Engineer: The target is large ribosomal subunit protein uL22 from Gammaproteobacteria: MEVSARLRYARISTRKTRLAADMIRGRHVEEAANALAFTPRRAAQLLGKVLNSAIANAQTNFGADIDELYVSKVLVDEAKPFRRYRARARGRGARILKPQTHVSLTLSDQRGSGWDSEEDES

The starting nanobody, numbered sequentially along its chain, is: QVQLAESGGGLVQAGGSLRLSCAASGRTSGLGSIGWFRQAPGKERDFVAGIDRSSGKTYYADSVKGRFTITRDNYKNTLYLQMDSLKPEDTAVYYCKGLEYNEASDDYDEVWGQGTLVTVSS

Predicted structure:
């Protein structure tokens, strides 16, 4: 079973978000949620909300056992920055590009890395 | 700025119980996740239990699940850790930690208390 959650166009830096994602990739969901909850980074707090949403969906929609869930995938991509033109009077012609980020997070209850369930019979 | 002060530590026999308190003072409205960490001699600080303020979820380290209970009294701005069935391995300095949102940086600051010693004798 896999459950995914996404956050698109988050107004946070991609670099900071990748650092938070690295903390949780491959970890059990309770450990991951705890690590994010106590990390003093806004990106970690946002990623924690995405993670908690995915956990809730897994439990509600699939009856998943939280003790078996782990973070199987976290993808962090740059999104188009957003521009602010409205700060004209003080900055006269200043344009500000605000970074934005896409985040995709997947939970799984299938332990073990990869599908080398094959002892090569396929 | 939030300040945290622990109390309630002491000497207790194995199998006994103890309740730690962490009083928060100052601008507590900006306080997010809050929890307990402990540091045994010669070791790093380890997570014990915590509460995510936004979701209200509680988290426990595996070593204390079923024995420790974290609660929060919002009227007194106080976090409690009820420790039951104490073991000699629980001997450590227990620290209260919180995250405080900083509007200037749009990020979080760590806030730590001074710690309270818990000794569990055989």
């Amino acid at each position: 079973m896999e459950v995914s959650a996404r956050l698109r166009y988050a107004r946070i830096s991609t670099r900071k978000t990748r650092l938070a994602a690295d903390m949780i990739r491959g970890r059990h969901v309770e450990e991951a949620a705890n690590a994010l909850a106590f990390t003093p980074r806004r990106a970690a707090q946002l990623l924690g909300k995405v993670l908690n949403s995915a956990i809730a969906n897994a439990q509600t929609n699939f009856g998943a056992d939280i003790d078996e869930l782990y973070v199987s995938k976290v993808l962090v991509d740059e999104a188009k920055p957003f521009r602010r033109y409205r700060a004209r009077a003080r900055g006269r012609g200043a344009r500000i590009l605000k970074p934005q980020t896409h985040v995709s997070l997947t939970l799984s209850d299938q332990r073990g890395s990869g599908w080398d369930s094959e002892e090569d019979e396929s | 700025q939030v300040q945290l002060a622990e109390s309630g530590g002491g000497l207790v026999q194995a199998g006994g119980s103890l309740r730690l308190s962490c009083a928060a003072s100052g601008r507590t409205s900006g306080l997010g996740s809050i929890g307990w960490f402990r540091q045994a001699p010669g070791k790093e600080r380890d997570f014990v239990a915590g509460i995510d303020r936004s979701s209200g979820k509680t988290y426990y380290a595996d070593s204390v699940k079923g024995r420790f209970t974290i609660t929060r009294d919002n009227y007194k701005n106080t976090l409690y850790l009820q420790m039951d069935s104490l073991k000699p391995e629980d001997t450590a300095v227990y620290y209260c930690k919180g995250l405080e949102y900083n509007e200037a940086s749009d990020d979080y600051d760590e806030v730590w208390g001074q710690g309270t010693l818990v000794t569990v004798s055989s």

Analyst: All structures and binding outcomes here are computed predictions, not measurements.

Engineer: The first trial combines p.Ile51Leu in CDR2 with p.Lys97Ile in CDR3. Ile51 grazes target Phe38, while Lys97 packs against it and hydrogen-bonds to its backbone. Is the variant worse at binding than the starting template?

Analyst: Yes, it is predicted to be far worse, with no reliable pose. Isoleucine cannot supply lysine's side-chain hydrogen bond, which may matter, but the two changes are not separated here.

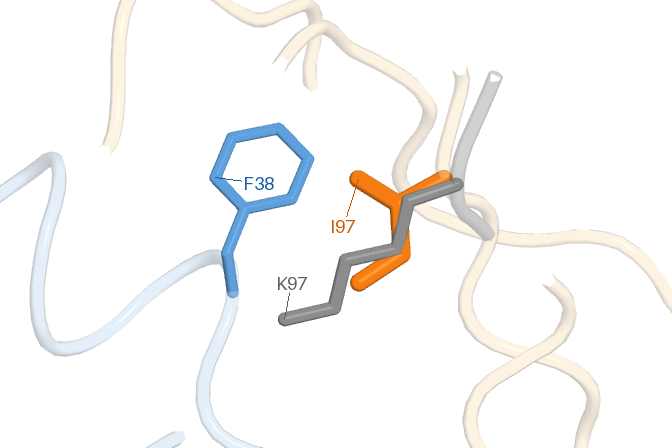
The p.Lys97Ile change beside target Phe38, with the old side chain gray, the new one orange and target residues blue. Only one of the repeated predictions is pictured each time, with dashes for its possible hydrogen bonds; a bond that most other predictions lack is treated as absent in the text.

Engineer: How do p.Thr58Ile and p.Asp106Asn together change affinity? Thr58, in CDR2, has no steady target contact, and Asp106, in CDR3, forms a salt bridge with target Arg42.

Analyst: They probably raise it, and this becomes the template. Ile58 also makes no steady contact, and Asn106 only brushes Arg42. Binder Asp62 no longer sits near the like-charged target Glu31, which might help, but neither change can be credited individually.

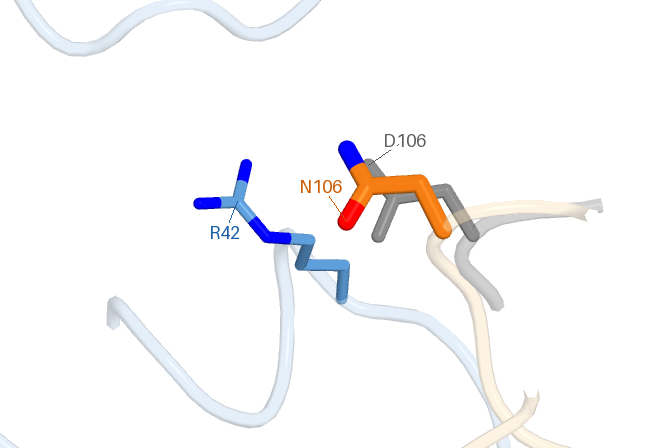
The p.Asp106Asn change beside target Arg42.

Engineer: In CDR1, Ser33 hydrogen-bonds to the backbone of target Ala37 and packs against Phe38. True or false: p.Ser33Thr binds less tightly than the template.

Analyst: False; it is predicted to bind more tightly and is carried forward. Thr33 keeps both contacts and also packs against Ala37, so its extra methyl probably improves the fit while the hydroxyl still bonds. Binder Asp52 leaves Ala37, but binder Tyr59 gains it, and both Tyr59 and Lys57 now reach target Asn52.

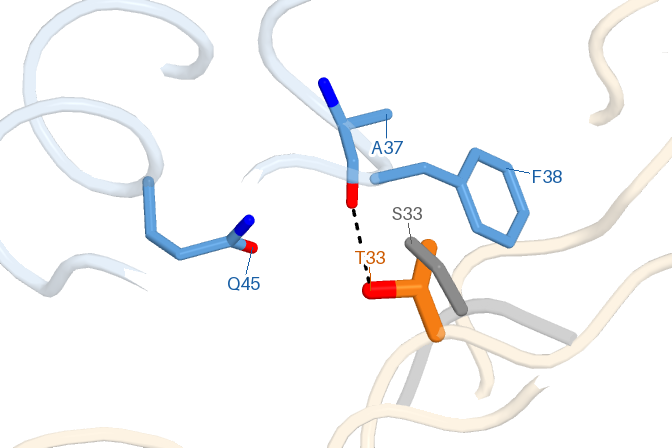
The p.Ser33Thr change with target Ala37, Phe38 and Gln45.

Engineer: How would you characterise the impact of p.Ile34Val with p.Tyr59Leu on the bound state? Ile34, in CDR1, lightly touches target Phe38. Tyr59, in CDR2, lies against target Ala33, Asn34 and Ala37 and hydrogen-bonds to Asn52.

Analyst: The modelled bound state is greatly destabilised, and no dependable pose emerges. Leucine lacks tyrosine's flat ring and hydroxyl, a plausible cause, though Val34 may contribute.

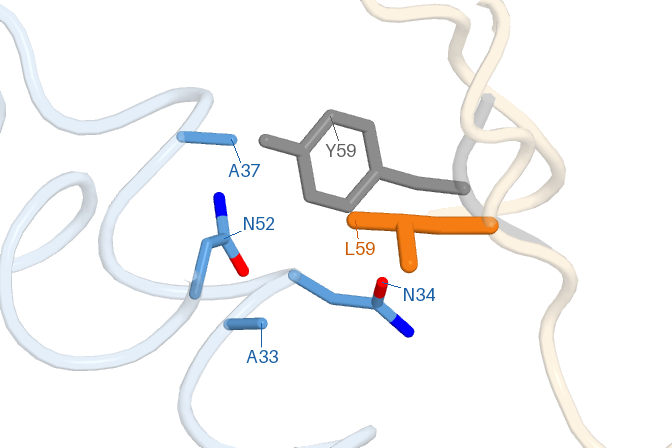
The p.Tyr59Leu change, laid onto the template's pose, with target Ala33, Asn34, Ala37 and Asn52.

Engineer: Rate p.Asn106Asp as a modification to binding. The template's Asn106 just grazes target Arg42.

Analyst: Neutral, most likely, so the template keeps asparagine. The salt bridge with Arg42 returns without a clear predicted gain, perhaps because pairing the charges only repays the cost of removing their surrounding water.

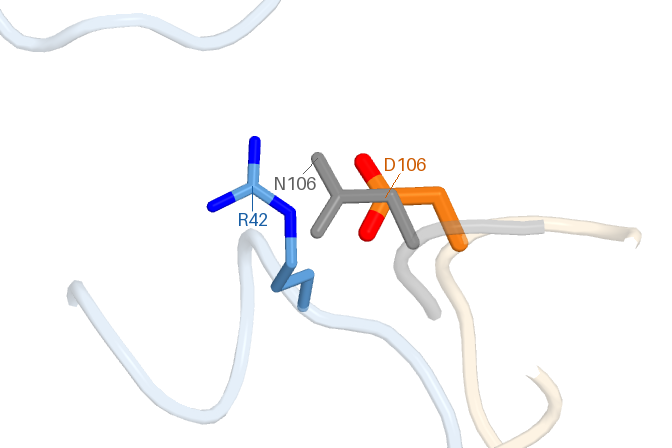
The p.Asn106Asp change beside target Arg42.

Engineer: Lys57, in CDR2, rests against target Asn52. Is the p.Lys57Trp variant worse at binding than the template?

Analyst: Yes, much worse in the prediction. Trp57 reaches target Ile55 and Ile66, but binder Tyr59 loses its hydrogen bond to Asn52, and binder Tyr60 its backbone bond to target Asn34. The bulky ring seems to gain hydrophobic contact at the expense of its neighbours' polar bonds.

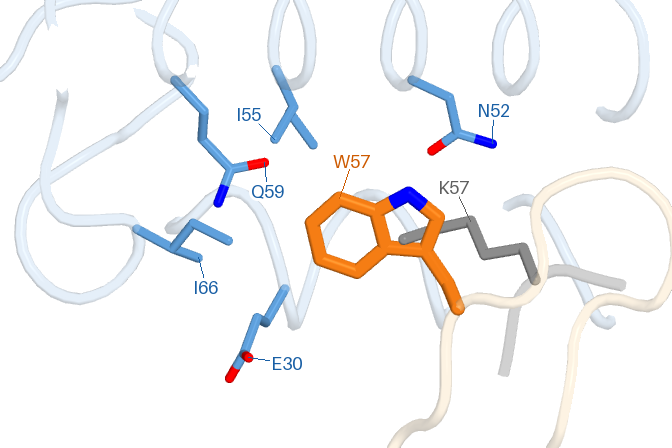
The p.Lys57Trp change with target Glu30, Asn52, Ile55, Gln59 and Ile66.

Engineer: How does p.Gly30Arg combined with p.Asn106Asp change affinity? Gly30, in CDR1, has no lasting target contact, and Asn106 brushes target Arg42.

Analyst: It probably raises it, and both changes enter the template. Asp106 regains its salt bridge, while Arg30 makes no steady contact. Since Asp106 alone looks neutral, the gain seems to need Arg30, alone or in combination. The contacts do not explain why.

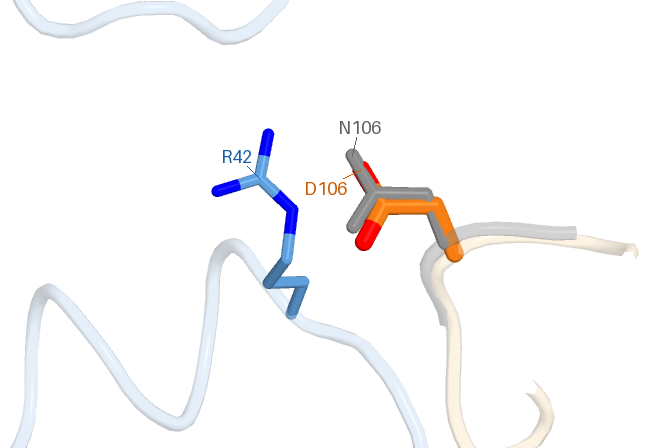
The p.Asn106Asp change with target Arg42.

Engineer: Tyr108, in CDR3, packs against target Pro40, Arg42 and Gln45. True or false: p.Tyr108Asp binds less tightly than the template.

Analyst: True, it is expected to bind far less tightly. Asp108 keeps only Pro40, adding a backbone hydrogen bond there. Binder Asp107 loses its hold on target Arg41 and Arg42, although binder Ser105 and Asp106 form new bonds. The loop apparently rearranges without the ring, and the new polar contacts do not compensate.

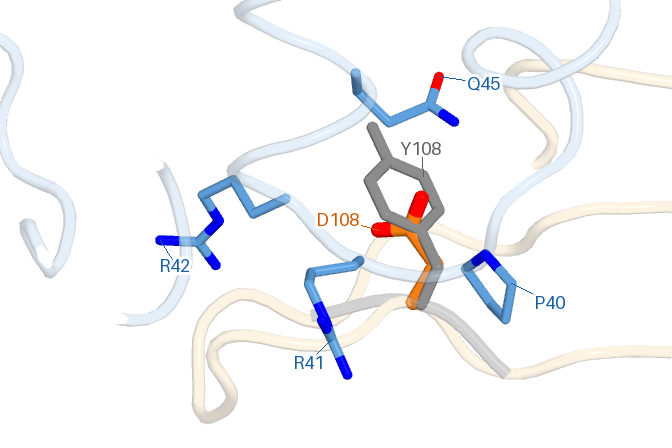
The p.Tyr108Asp change with target Pro40, Arg41, Arg42 and Gln45.

Engineer: How would you characterise the impact of p.Tyr59Thr on the bound state? Tyr59 covers target Ala33, Asn34 and Ala37 and bonds to Asn52.

Analyst: It is predicted to be severely destabilised, with no trustworthy pose. Threonine has a hydroxyl but is probably too short to cover that helical surface and reach Asn52.

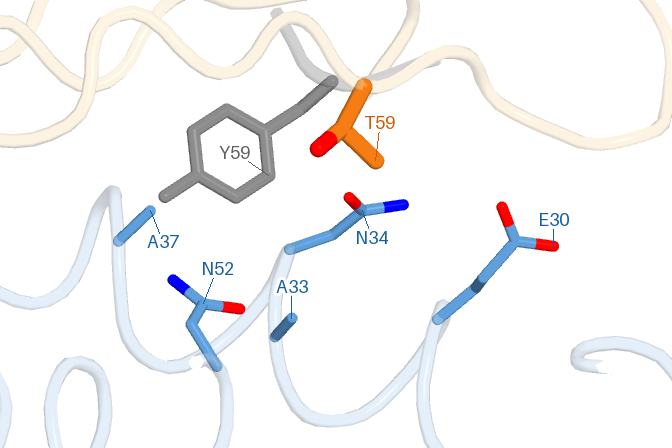
The p.Tyr59Thr change, laid onto the template's pose, with target Glu30, Ala33, Asn34, Ala37 and Asn52.

Engineer: Rate p.Asp106Phe, which replaces the salt-bridge partner of target Arg42.

Analyst: Harmful, most likely, so the template stays. Phe106 makes only glancing contact with Arg42. Asparagine also lacks the bridge yet fares about as well as aspartate, so the likelier problem is a large hydrophobic ring at a polar site.

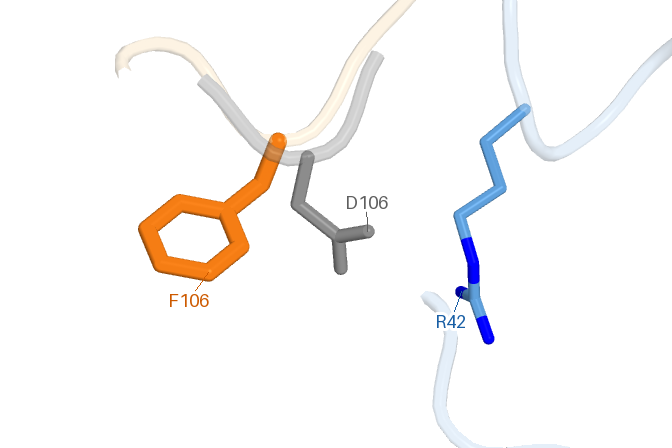
The p.Asp106Phe change beside target Arg42.

Engineer: Take p.Gly35Leu with p.Tyr108Val. Gly35, in CDR1, skims target Phe38, and Tyr108 lies against target Pro40, Arg42 and Gln45. Is this variant worse at binding than the template?

Analyst: Yes, it is computed to be far worse, without a convincing pose. Leucine may crowd Phe38, and valine offers less packing surface than tyrosine. Either or both could be responsible.

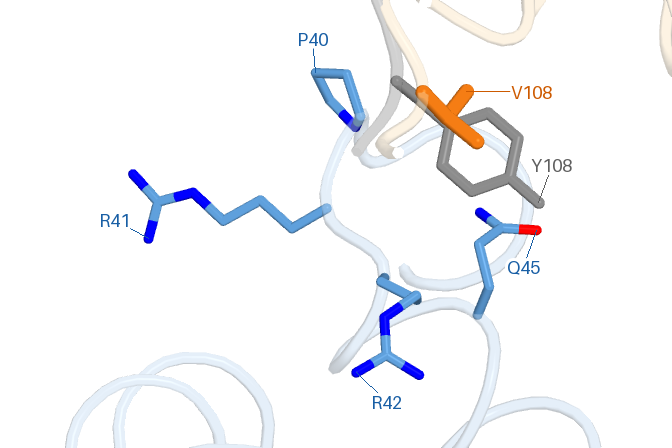
The p.Tyr108Val change, laid onto the template's pose, with target Pro40, Arg41, Arg42 and Gln45.

Engineer: Lys97 hydrogen-bonds to the backbone of target Phe38. How does p.Lys97Val alone change affinity?

Analyst: It probably lowers it sharply, and no reliable pose remains. Valine has neither lysine's reach nor its amino group, suggesting that this bond helps anchor the nanobody.

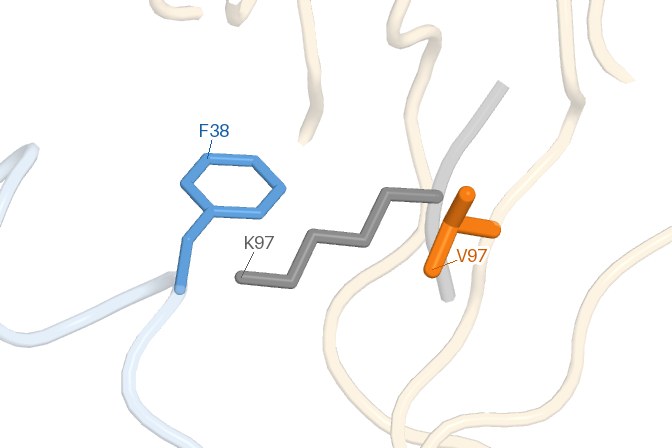
The p.Lys97Val change beside target Phe38.

Engineer: Now p.Tyr59Asn with p.Tyr108Ile. Tyr59 contacts target Ala33, Asn34, Ala37 and Asn52, and Tyr108 contacts target Pro40, Arg42 and Gln45. True or false: the variant binds less tightly than the template.

Analyst: True, much less tightly in the prediction. Ile108 keeps those contacts and adds target Arg41. Asn59 touches and hydrogen-bonds only to Asn34. Binder Lys57 swaps target Asn52 for a salt bridge with Glu30, and binder Tyr60 loses its backbone bond. The disruption around position 59 fits the threonine result, though Ile108 may share the blame.

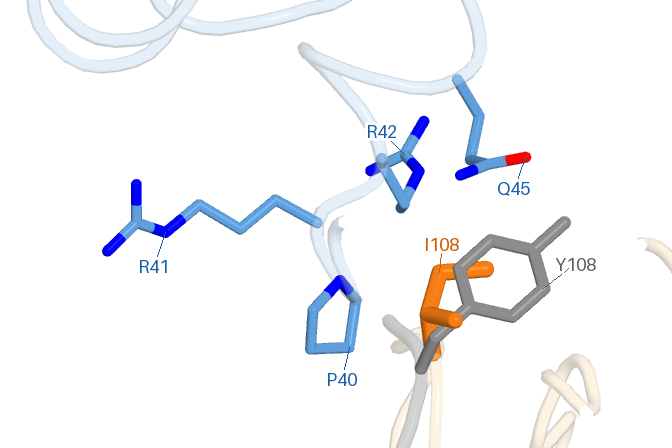
The p.Tyr108Ile change with target Pro40, Arg41, Arg42 and Gln45.

Engineer: How would you characterise the impact of p.Lys97Leu with p.Asp107Tyr on the bound state? Lys97 bonds to target Phe38's backbone. Asp107, in CDR3, packs against target Arg41 and bonds to Arg42's backbone.

Analyst: The modelled complex is strongly destabilised, with no credible pose. Both backbone bonds are probably lost. Replacing Lys97 could be enough, so Tyr107's own effect is unknown.

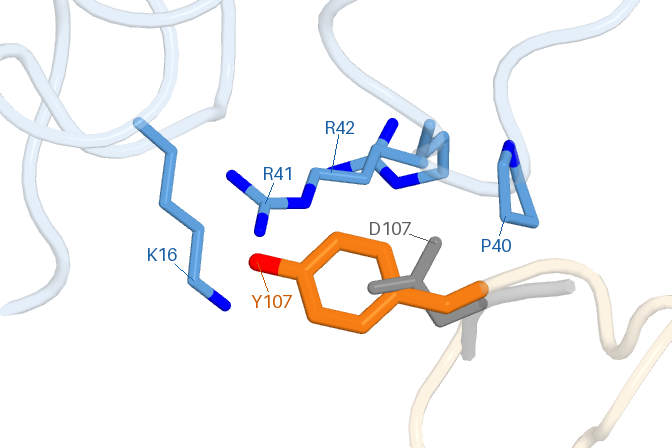
The p.Asp107Tyr change, laid onto the template's pose, with target Lys16, Pro40, Arg41 and Arg42.

Engineer: Rate p.Lys97Ala, again at the residue bonded to target Phe38's backbone.

Analyst: Very harmful, most likely, and the pose is again unresolved. Alanine is too small to make crowding a likely cause. Every replacement tried here lacks lysine's amino group, which points to the missing hydrogen bond or charge.

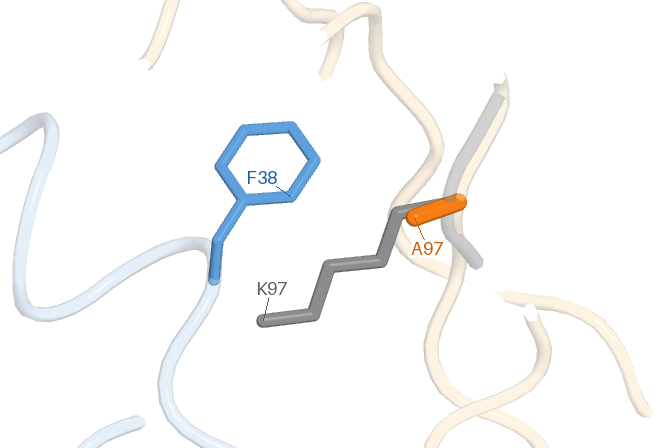
The p.Lys97Ala change, laid onto the template's pose, beside target Phe38.

Engineer: Which design is best overall?

Analyst: The template carrying p.Gly30Arg, p.Ser33Thr and p.Thr58Ile, with Asp106 restored. It has a confidently modelled interface and is predicted to bind far better than the start: QVQLAESGGGLVQAGGSLRLSCAASGRTSRLGTIGWFRQAPGKERDFVAGIDRSSGKIYYADSVKGRFTITRDNYKNTLYLQMDSLKPEDTAVYYCKGLEYNEASDDYDEVWGQGTLVTVSS

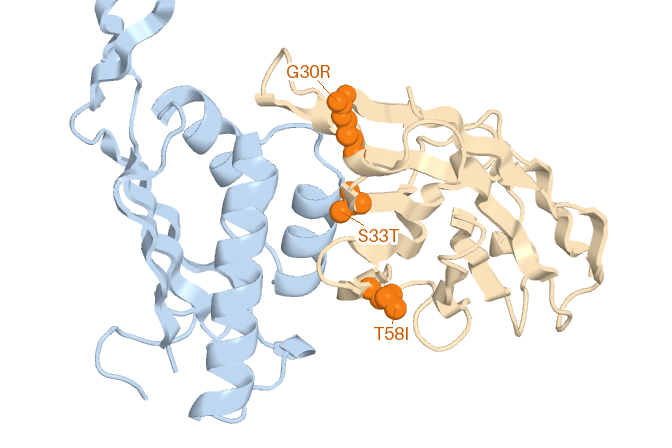
The whole final complex, with the target pale blue, the binder pale orange and side chains that differ from the start as orange spheres.

Engineer: What does this target want from a binder?

Analyst: The predictions favor enclosing target Phe38 with binder Thr33, Phe37, Phe47 and Leu99, while Lys97 bonds to its backbone. Position 33 suits a small side chain with both a hydroxyl and a methyl. On one flank, the predictions favor tyrosine at binder position 59, spanning target Ala33 to Asn52, with flexible Lys57 nearby. On the other, they favor Tyr108 against target Pro40, Arg42 and Gln45, and a small polar residue, aspartate or asparagine, at 106. Binder Asp107 and the salt bridges from binder Lys65 to target Glu30 and Asp67 also belong to the modelled interface, though neither position is tested alone.

The predictions argue against nonpolar replacements for Lys97, shrinking either tyrosine, and bulky rings at 57 or 106, even when a change brings new contacts.